The starting design was a nanobody modelled against the alpha subunit of translation initiation factor eIF2B from Caenorhabditis elegans, which it met mainly through CDR2 and CDR3.

Target sequence: MVQESIISSFRGKLENDPSKSTSLATVETLLEVLDRSRATTVAEFQNELNQVVAALEKTDYSSTSIRSAADLFTRFTSLAPAALLDQEDFSQVLDLYRQRARSFIKNVRGSRAKISKCARLFFTHHMNILTHSYSKVVLETILDAHKSGYHLHVWVTESQPDASGKLVFEELKKNGVPTTLVLDSCVGYVMERIQAVLVGAEGVMETGGIINKIGTVNVCIIAKSRHVPVYVCAETIKFVREFPLNQADIPQEFKYRTSVIERNNLELEHPDVDYTAPEFLTLIITDVGAMKPEAVGEELIKMYI

Starting nanobody: QVQLQESGGGLVQAGGSLRLSCTTSGFTFSDYAFSWFRQAPGEEREFVGAISWSGDSTDYADSVKGRFTISRDNAKNTFYLQMNSLKTEDTAVYYCAADTRFYPEEFLDSTEYDYWGQGTQVTVSS

Predicted complex (target, then binder):
Amino acid sequence: MVQESIISSFRGKLENDPSKSTSLATVETLLEVLDRSRATTVAEFQNELNQVVAALEKTDYSSTSIRSAADLFTRFTSLAPAALLDQEDFSQVLDLYRQRARSFIKNVRGSRAKISKCARLFFTHHMNILTHSYSKVVLETILDAHKSGYHLHVWVTESQPDASGKLVFEELKKNGVPTTLVLDSCVGYVMERIQAVLVGAEGVMETGGIINKIGTVNVCIIAKSRHVPVYVCAETIKFVREFPLNQADIPQEFKYRTSVIERNNLELEHPDVDYTAPEFLTLIITDVGAMKPEAVGEELIKMYI
Amino acid sequence: QVQLQESGGGLVQAGGSLRLSCTTSGFTFSDYAFSWFRQAPGEEREFVGAISWSGDSTDYADSVKGRFTISRDNAKNTFYLQMNSLKTEDTAVYYCAADTRFYPEEFLDSTEYDYWGQGTQVTVSS
């Protein structure tokens, strides 16, 4: 009953706001649990969270993203001074957790603005950028640079099969950004004109590679062959403790994120995402600074220790 | 084992120039981005500027933009701050800092650098 209400709230957050990541929806849902909690011990509260996370993981959303976001939420909220833990009234501990959780979520919501400002330090004032797929943080980054006086021309792939590149194209045109929509197969054809590739990520792996919309690995391989830098814009809430070595190692939940169950035919090899190894990436631009792909593992350790 | 050592501080007249150095050891220099900070007596530590791993990207505080230049020399494991057109308000202890991440000024409230130097005094007389 309580779990069914929480799952409905979680689904509602994602269905009512297409821009919201599974990771952000997870931590917002866990804040609702924390706000309503009547736990009297740390162990009781942690068990309450674990039960909710387990229920969320049974949805058709990415269980890897849910688990990683929940782990970060728990780490950020569960550190309490030893003196406070000795309190007879655990409600003071829960109030501290609530304060920390709200601060954490505020920072997560502010991440796109931080990423946008950091990313434009790597741009030149007259620049052709290629982007693939629909990423809210990439879109915000482009619009921020445009408003700051950069003269960009943005080349947007169609991003089949969902054709989400048309949405990016229309939004950029609406905002006055010079934009060209291209076939996914034209990446090699246009790369000679491109000064940087800018993509988002569904997950940033501990190896420094990324999981993103199908076609991303092709864009990045072509960019590397032409010595075009590849900048990944990703919030640290997207960091996951996974070590894929090849396309077969992609966690199943990523391959068939939303609506995979509705397709019902997995034998046809129509994955929604691919894996791009760190050797094809130049920088990961995050809400905690820009880093080389090989530094992601160390950053993940800091986040989970 | 990791060490950052600032040098080149001293006394200089307003309008003058000074070059600070930060020599590093105990890590692979090219894996790190660097920043300069300064702290005047009784004030909090203030961002001066940052430089990326390759040196291709920099960020500067508005108060020093156009007057200060950050550079790096990977062959010498050394990171520099060239300060021109110095003002009396530039008087402070200057610190170098290193991290595997590049941090623009907007990240200062949430940033903790892996390594810091001990500082060098810069005094600008009128």
């Amino acid at each position: 009953m309580v779990q069914e209400s929480i799952i409905s709230s979680f689904r509602g957050k994602l269905e009512n706001d297409p821009s919201k990541s599974t990771s952000l929806a997870t931590v917002e849902t866990l804040l609702e649990v924390l706000d309503r909690s009547r736990a009297t011990t740390v162990a009781e509260f942690q068990n309450e969270l674990n039960q909710v996370v387990a229920a969320l993981e049974k949805t058709d959303y990415s269980s890897t993203s849910i688990r990683s976001a929940a782990d970060l939420f728990t780490r950020f909220t569960s550190l309490a001074p030893a003196a406070l833990l000795d309190q007879e009234d655990f409600s003071q501990v829960l109030d501290l957790y609530r304060q920390r959780a709200r601060s954490f979520i505020k920072n997560v919501r502010g991440s796109r603005a931080k990423i946008s400002k950091c990313a434009r330090l790597f741009f030149t004032h007259h620049m052709n950028i290629l982007t693939h797929s629909y990423s809210k943080v990439v879109l915000e980054t482009i619009l921020d640079a445009h408003k700051s006086g950069y003269h960009l021309h943005v080349w947007v792939t169609e991003s089949q099969p969902d054709a989400s590149g048309k949405l990016v194209f229309e939004e950029l045109k609406k905002n006055g950004v010079p934009t060209t929509l291209v076939l996914d197969s034209c990446v090699g054809y246009v790369m000679e004109r491109i000064q940087a590739v800018l993509v988002g990520a569904e997950g940033v792996m501990e190896t420094g590679g990324i999981i993103n919309k199908i076609g991303t690995v092709n864009v990045c391989i072509i960019a590397k062959s032409r010595h075009v830098p590849v900048y990944v814009c990703a919030e640290t809430i997207k960091f996951v403790r996974e070590f894929p070595l090849n396309q077969a190692d992609i966690p199943q939940e990523f391959k068939y994120r939303t609506s995979v169950i509705e397709r019902n035919n997995l034998e046809l090899e129509h994955p929604d995402v691919d894996y791009t190894a760190p050797e094809f990436l130049t920088l990961i631009i995050t809400d905690v600074g820009a880093m080389k792909p090989e530094a992601v593992g160390e950053e993940l350790i800091k986040m989970y220790i | 084992q990791v060490q950052l050592q600032e040098s080149g501080g001293g006394l200089v007249q307003a309008g003058g120039s000074l070059r600070l150095s930060c020599t590093t050891s105990g890590f692979t220099f090219s894996d790190y981005a660097f920043s300069w900070f300064r702290q005047a007596p009784g004030e909090e530590r203030e961002f001066v500027g940052a430089i990326s791993w390759s040196g291709d990207s920099t960020d500067y505080a508005d108060s020093v933009k156009g007057r200060f230049t950050i550079s790096r020399d990977n062959a010498k494991n050394t990171f520099y701050l060239q300060m021109n057109s110095l003002k009396t308000e530039d008087t402070a202890v200057y610190y170098c800092a290193a991290d595997t991440r590049f941090y623009p000024e907007e990240f200062l409230d949430s940033t903790e650098y892996d390594y810091w130097g001990q500082g060098t005094q810069v005094t600008v007389s009128s």

Numbering is sequential along each chain, with no antibody scheme. The binder's W53 lay against target F122, L283, A290, M291 and K292. In CDR3, F102 covered target L121 and F122 and paired backbones with A290, while P104 and F107 sat by target C118. Binder R101 and D114 formed salt bridges with target E299 and K302, respectively. All structures and outcomes here are computed, so experiments could disagree.

Step 1, W53Y+Y103F, scored far below the starting design. No reliable pose emerged to explain it. Tyrosine may have covered the tryptophan's broad patch poorly, but binder position 103, previously against target V288, lost its hydroxyl at the same time.

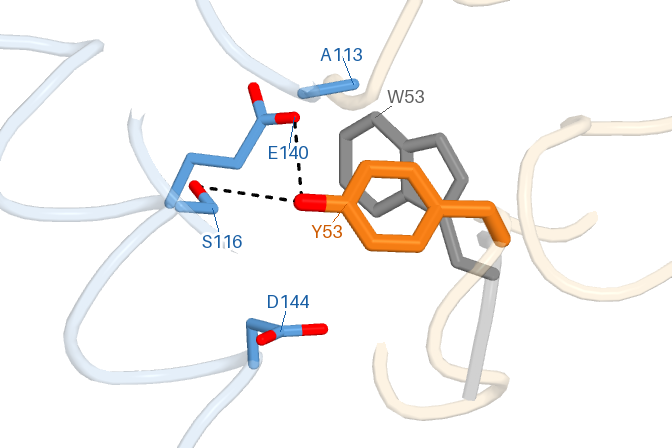
W53Y with the old binder overlaid on the new pose, showing the old side chain in gray, the new in orange, and target A113, S116, E140 and D144 in blue. The close-ups each come from a single predicted structure, whose polar contacts are dashed; only those that persist from model to model count as bonds in the text.

Step 2, W53Y+F107K, was also predicted to diminish binding sharply, and the pose was again uncertain. Binder F107 had rested on target K114, C118 and the D287–G289 loop, where lysine would offer less flat surface and might repel K114. Both steps shared W53Y, although neither isolated it.

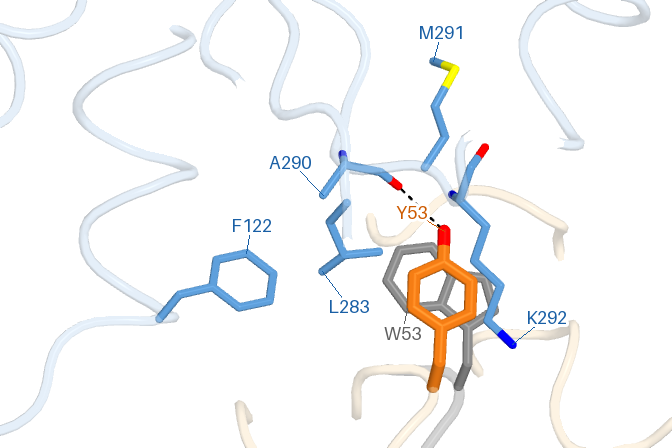
W53Y with target F122, L283, A290, M291 and K292.

With F34M+E105G in step 3, predicted affinity rose, making this the best design so far. Neither position touched the target steadily, before or after. However, binder E106 gained a salt bridge to target K117, and binder F107 moved onto K117 and off C118, D287 and V288. Glycine's flexibility may have let CDR3 settle differently.

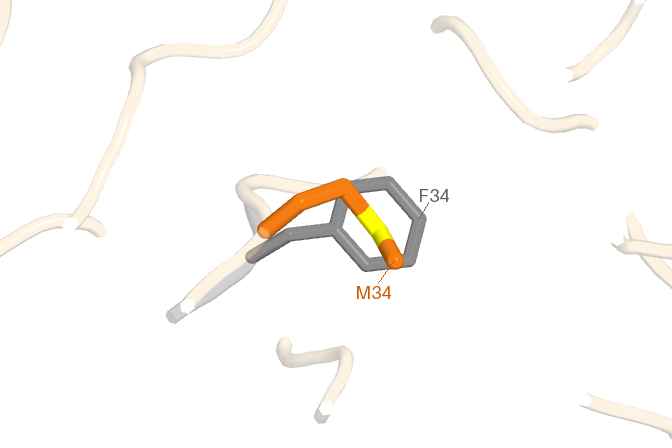
F34M, with no target residue near enough to draw.

Step 4, T100R+S110Y, left predicted affinity about level and was not kept. Where threonine had only grazed the target, arginine lay against A295 and formed a salt bridge with E298. Binder position 110 stayed out of contact. Any benefit may have been offset as binder F107 left target K114 and K117, and binder D31 approached the similarly charged target E294.

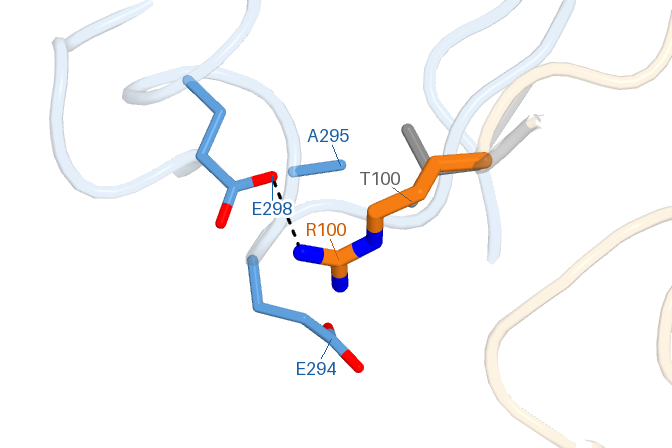
T100R with target E294, A295 and E298.

In step 5, M34F+G105A probably underperformed the best design so far in silico and was dropped. Neither site made steady contact, but target K117 lost its interactions with binder E106 and F107, suggesting an indirect effect on loop shape.

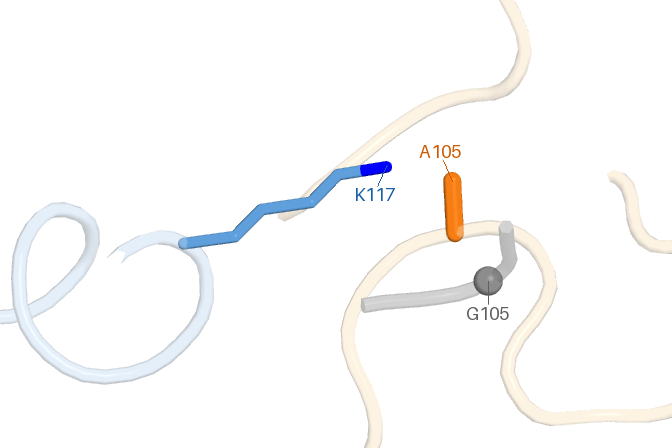
G105A with target K117.

Step 6, M34F+S35T, scored about the same as the step 3 design, which stayed in place. Both positions remained off the interface. The bridge from binder E106 to target K117 disappeared again, so it seemed dispensable. Read alongside step 5, this tentatively pointed to G105 mattering more than M34.

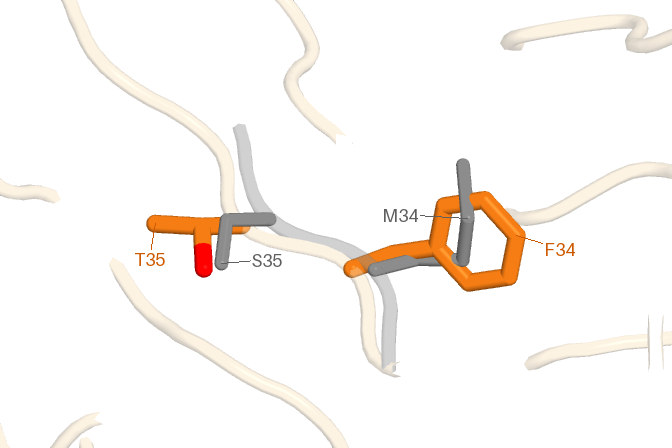
M34F+S35T, with no target residue close enough to show.

P104L alone, in step 7, made predicted affinity fall steeply. The proline had nestled against target C118 and L121, whereas the leucine variant could not be placed reliably. Since leucine is also hydrophobic, the site likely depended on proline's compact shape or its restraint of the backbone.

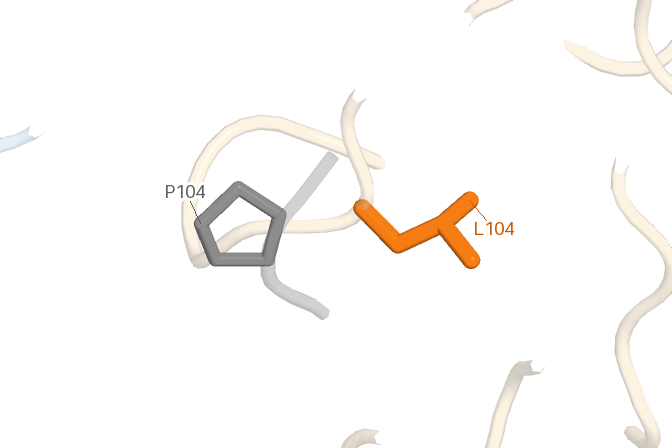
P104L with the old binder overlaid on the new pose and no target residue within drawing range.

Step 8, D56Y+T100R+F107W, was expected to enhance affinity and became the best design so far. Binder Y56 reached target F122, where aspartate had made no steady contact, and R100 again paired with target E298. The larger ring of W107 kept target K114 and traded K117 for C118, D287, V288 and G289. Broader packing and charge pairing were both plausible contributors, but their shares could not be separated.

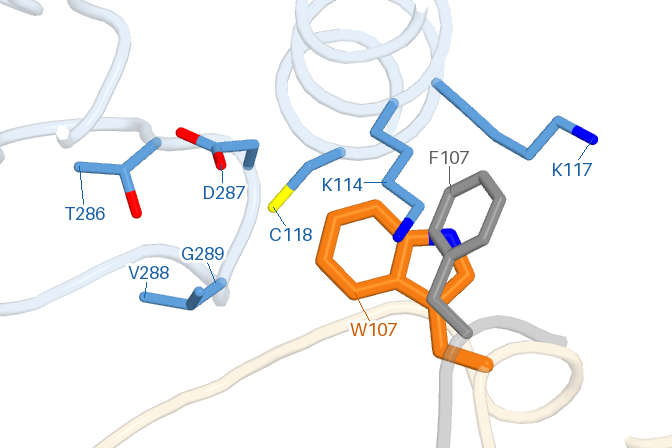
F107W with target K114, K117, C118 and T286 through G289.

Step 9, Y56L+F102L, scored far below that design and gave no dependable pose. Both replaced rings had touched target F122, and F102 had also covered L121. Leucine could in principle keep the backbone hydrogen bond to target A290, so lost aromatic packing was the likelier cause.

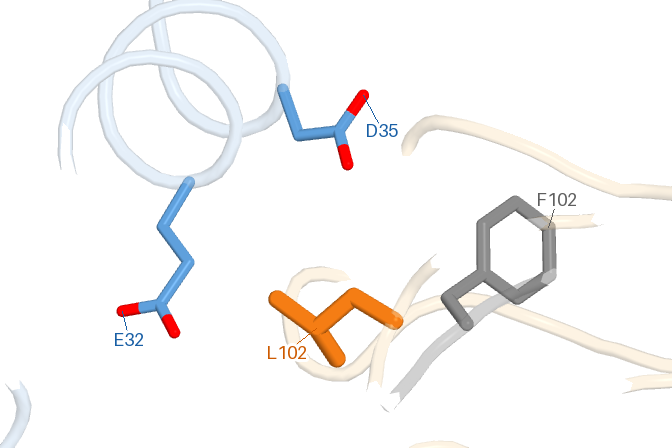
F102L with the old binder overlaid on the new pose, alongside target E32 and D35.

In step 10, S54Y+Y56D outperformed the step 8 design in silico and was carried forward. Tyrosine at 54 reached target K292 with a hydrogen bond that the short serine had not made, while restoring D56 gave up the contact with target F122. A ring at 56 thus looked optional, casting suspicion on F102L in the previous step.

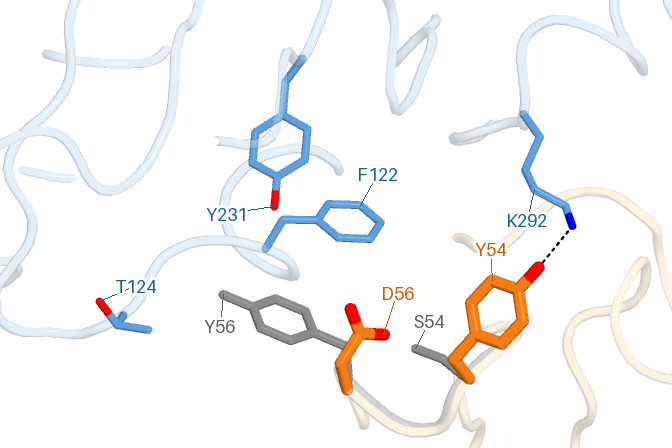
S54Y+Y56D with target F122, T124, Y231 and K292.

Step 11, S30Q+R101V+Y103H, brought no clear change in predicted affinity and was set aside. Binder Q30 kept the hydrogen bond to target K292, as suits a backbone contact. V101 still touched target M291 and E299 but lost arginine's salt bridge and its hydrogen bond to the backbone of target V288. In possible compensation, H103 bonded to that backbone, replacing tyrosine's packing against G289, and binder D99 paired with target K302.

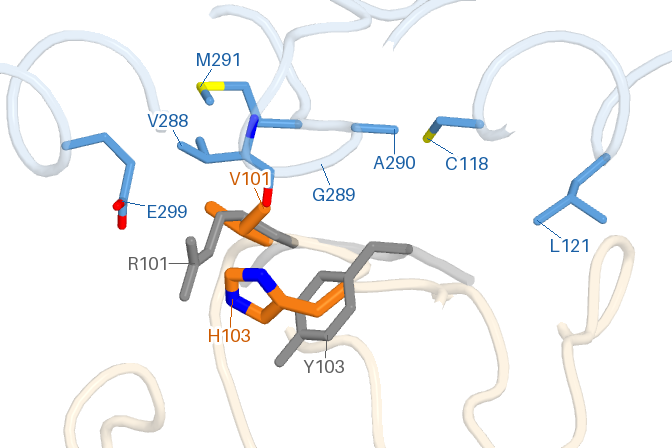
R101V+Y103H with target residues including V288, G289, M291 and E299.

A33V+Y54S, in step 12, scored level with the best design so far and was not adopted. Binder position 33 made no steady contact either way. Target K292 lost its links to binder Y54, S30 and D31, so the contacts did not explain the unchanged result.

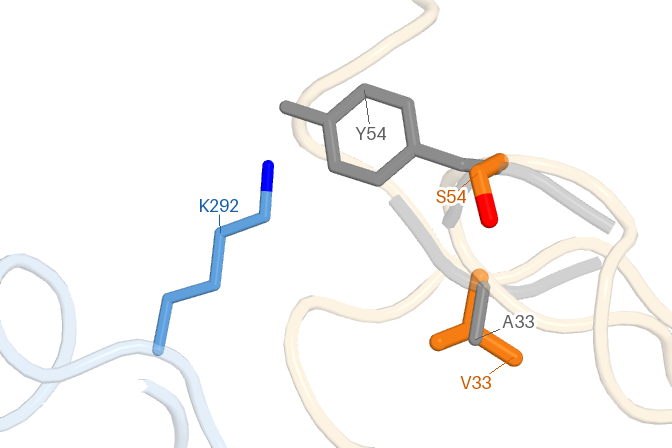
A33V+Y54S with target K292.

Step 13, S35H+Y54S, was expected to reduce affinity. The same links to target K292 disappeared, and binder R101 came near the positively charged target K302. Because step 12 had tolerated Y54S, an indirect effect of H35, which had no steady target contact, seemed plausible.

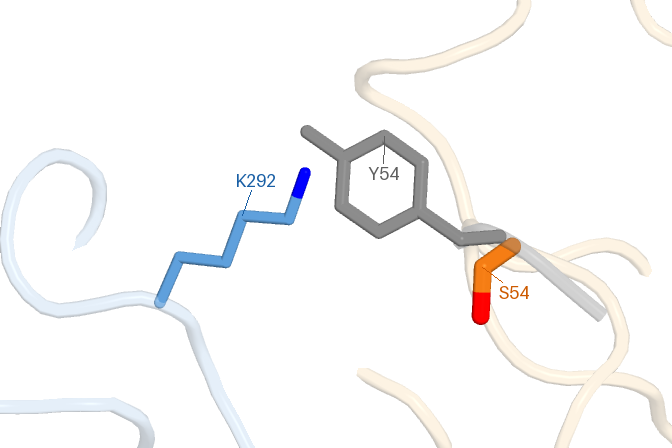
Y54S beside target K292.

For S35L+Y54S in step 14, predicted affinity held roughly steady, and the edits were not kept. Binder L35 stayed off the target and S54 lacked the bond to target K292. The salt bridges from binder D31 and R101 to target K292 and E299 also vanished, suggesting that neither was essential.

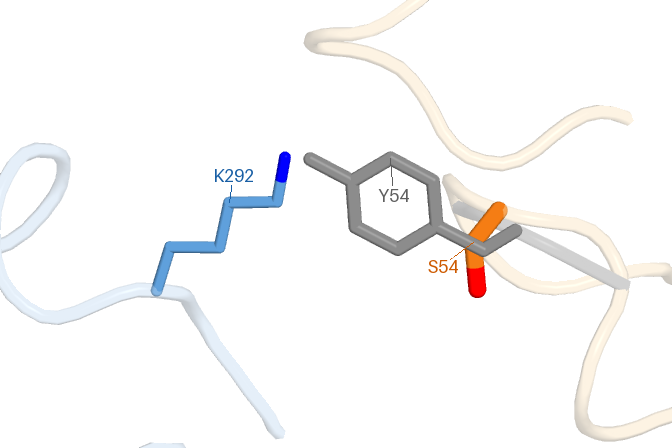
Y54S shown with target K292.

The best design overall came from step 10. It carried F34M+S54Y+T100R+E105G+F107W and scored far above the start, with a confidently modelled interface.

Final nanobody: QVQLQESGGGLVQAGGSLRLSCTTSGFTFSDYAMSWFRQAPGEEREFVGAISWYGDSTDYADSVKGRFTISRDNAKNTFYLQMNSLKTEDTAVYYCAADRRFYPGEWLDSTEYDYWGQGTQVTVSS

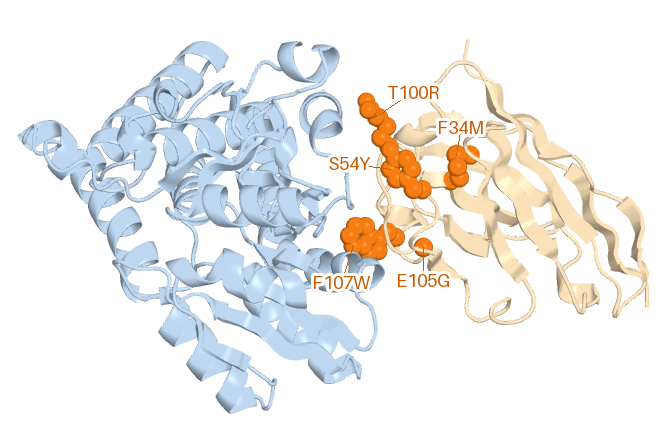
The whole final complex, with the target in pale blue, the binder in pale orange and side chains that differ from the start as orange spheres.

Against this target, the predictions favored a core of rings over C118, L121, F122 and the loop from D287 to K292: tryptophan at binder position 53, phenylalanine at 102, proline at 104 and a large aromatic at 107. Only the proline was tested alone. Around that core, they favored designs with glycine at 105, arginine at 100 facing target E298, and tyrosine at 54 reaching target K292, although individual polar contacts often appeared replaceable. They argued against leucine at 104 and, less directly, against shrinking W53, removing the ring at 102, or placing lysine at 107 or histidine at 35.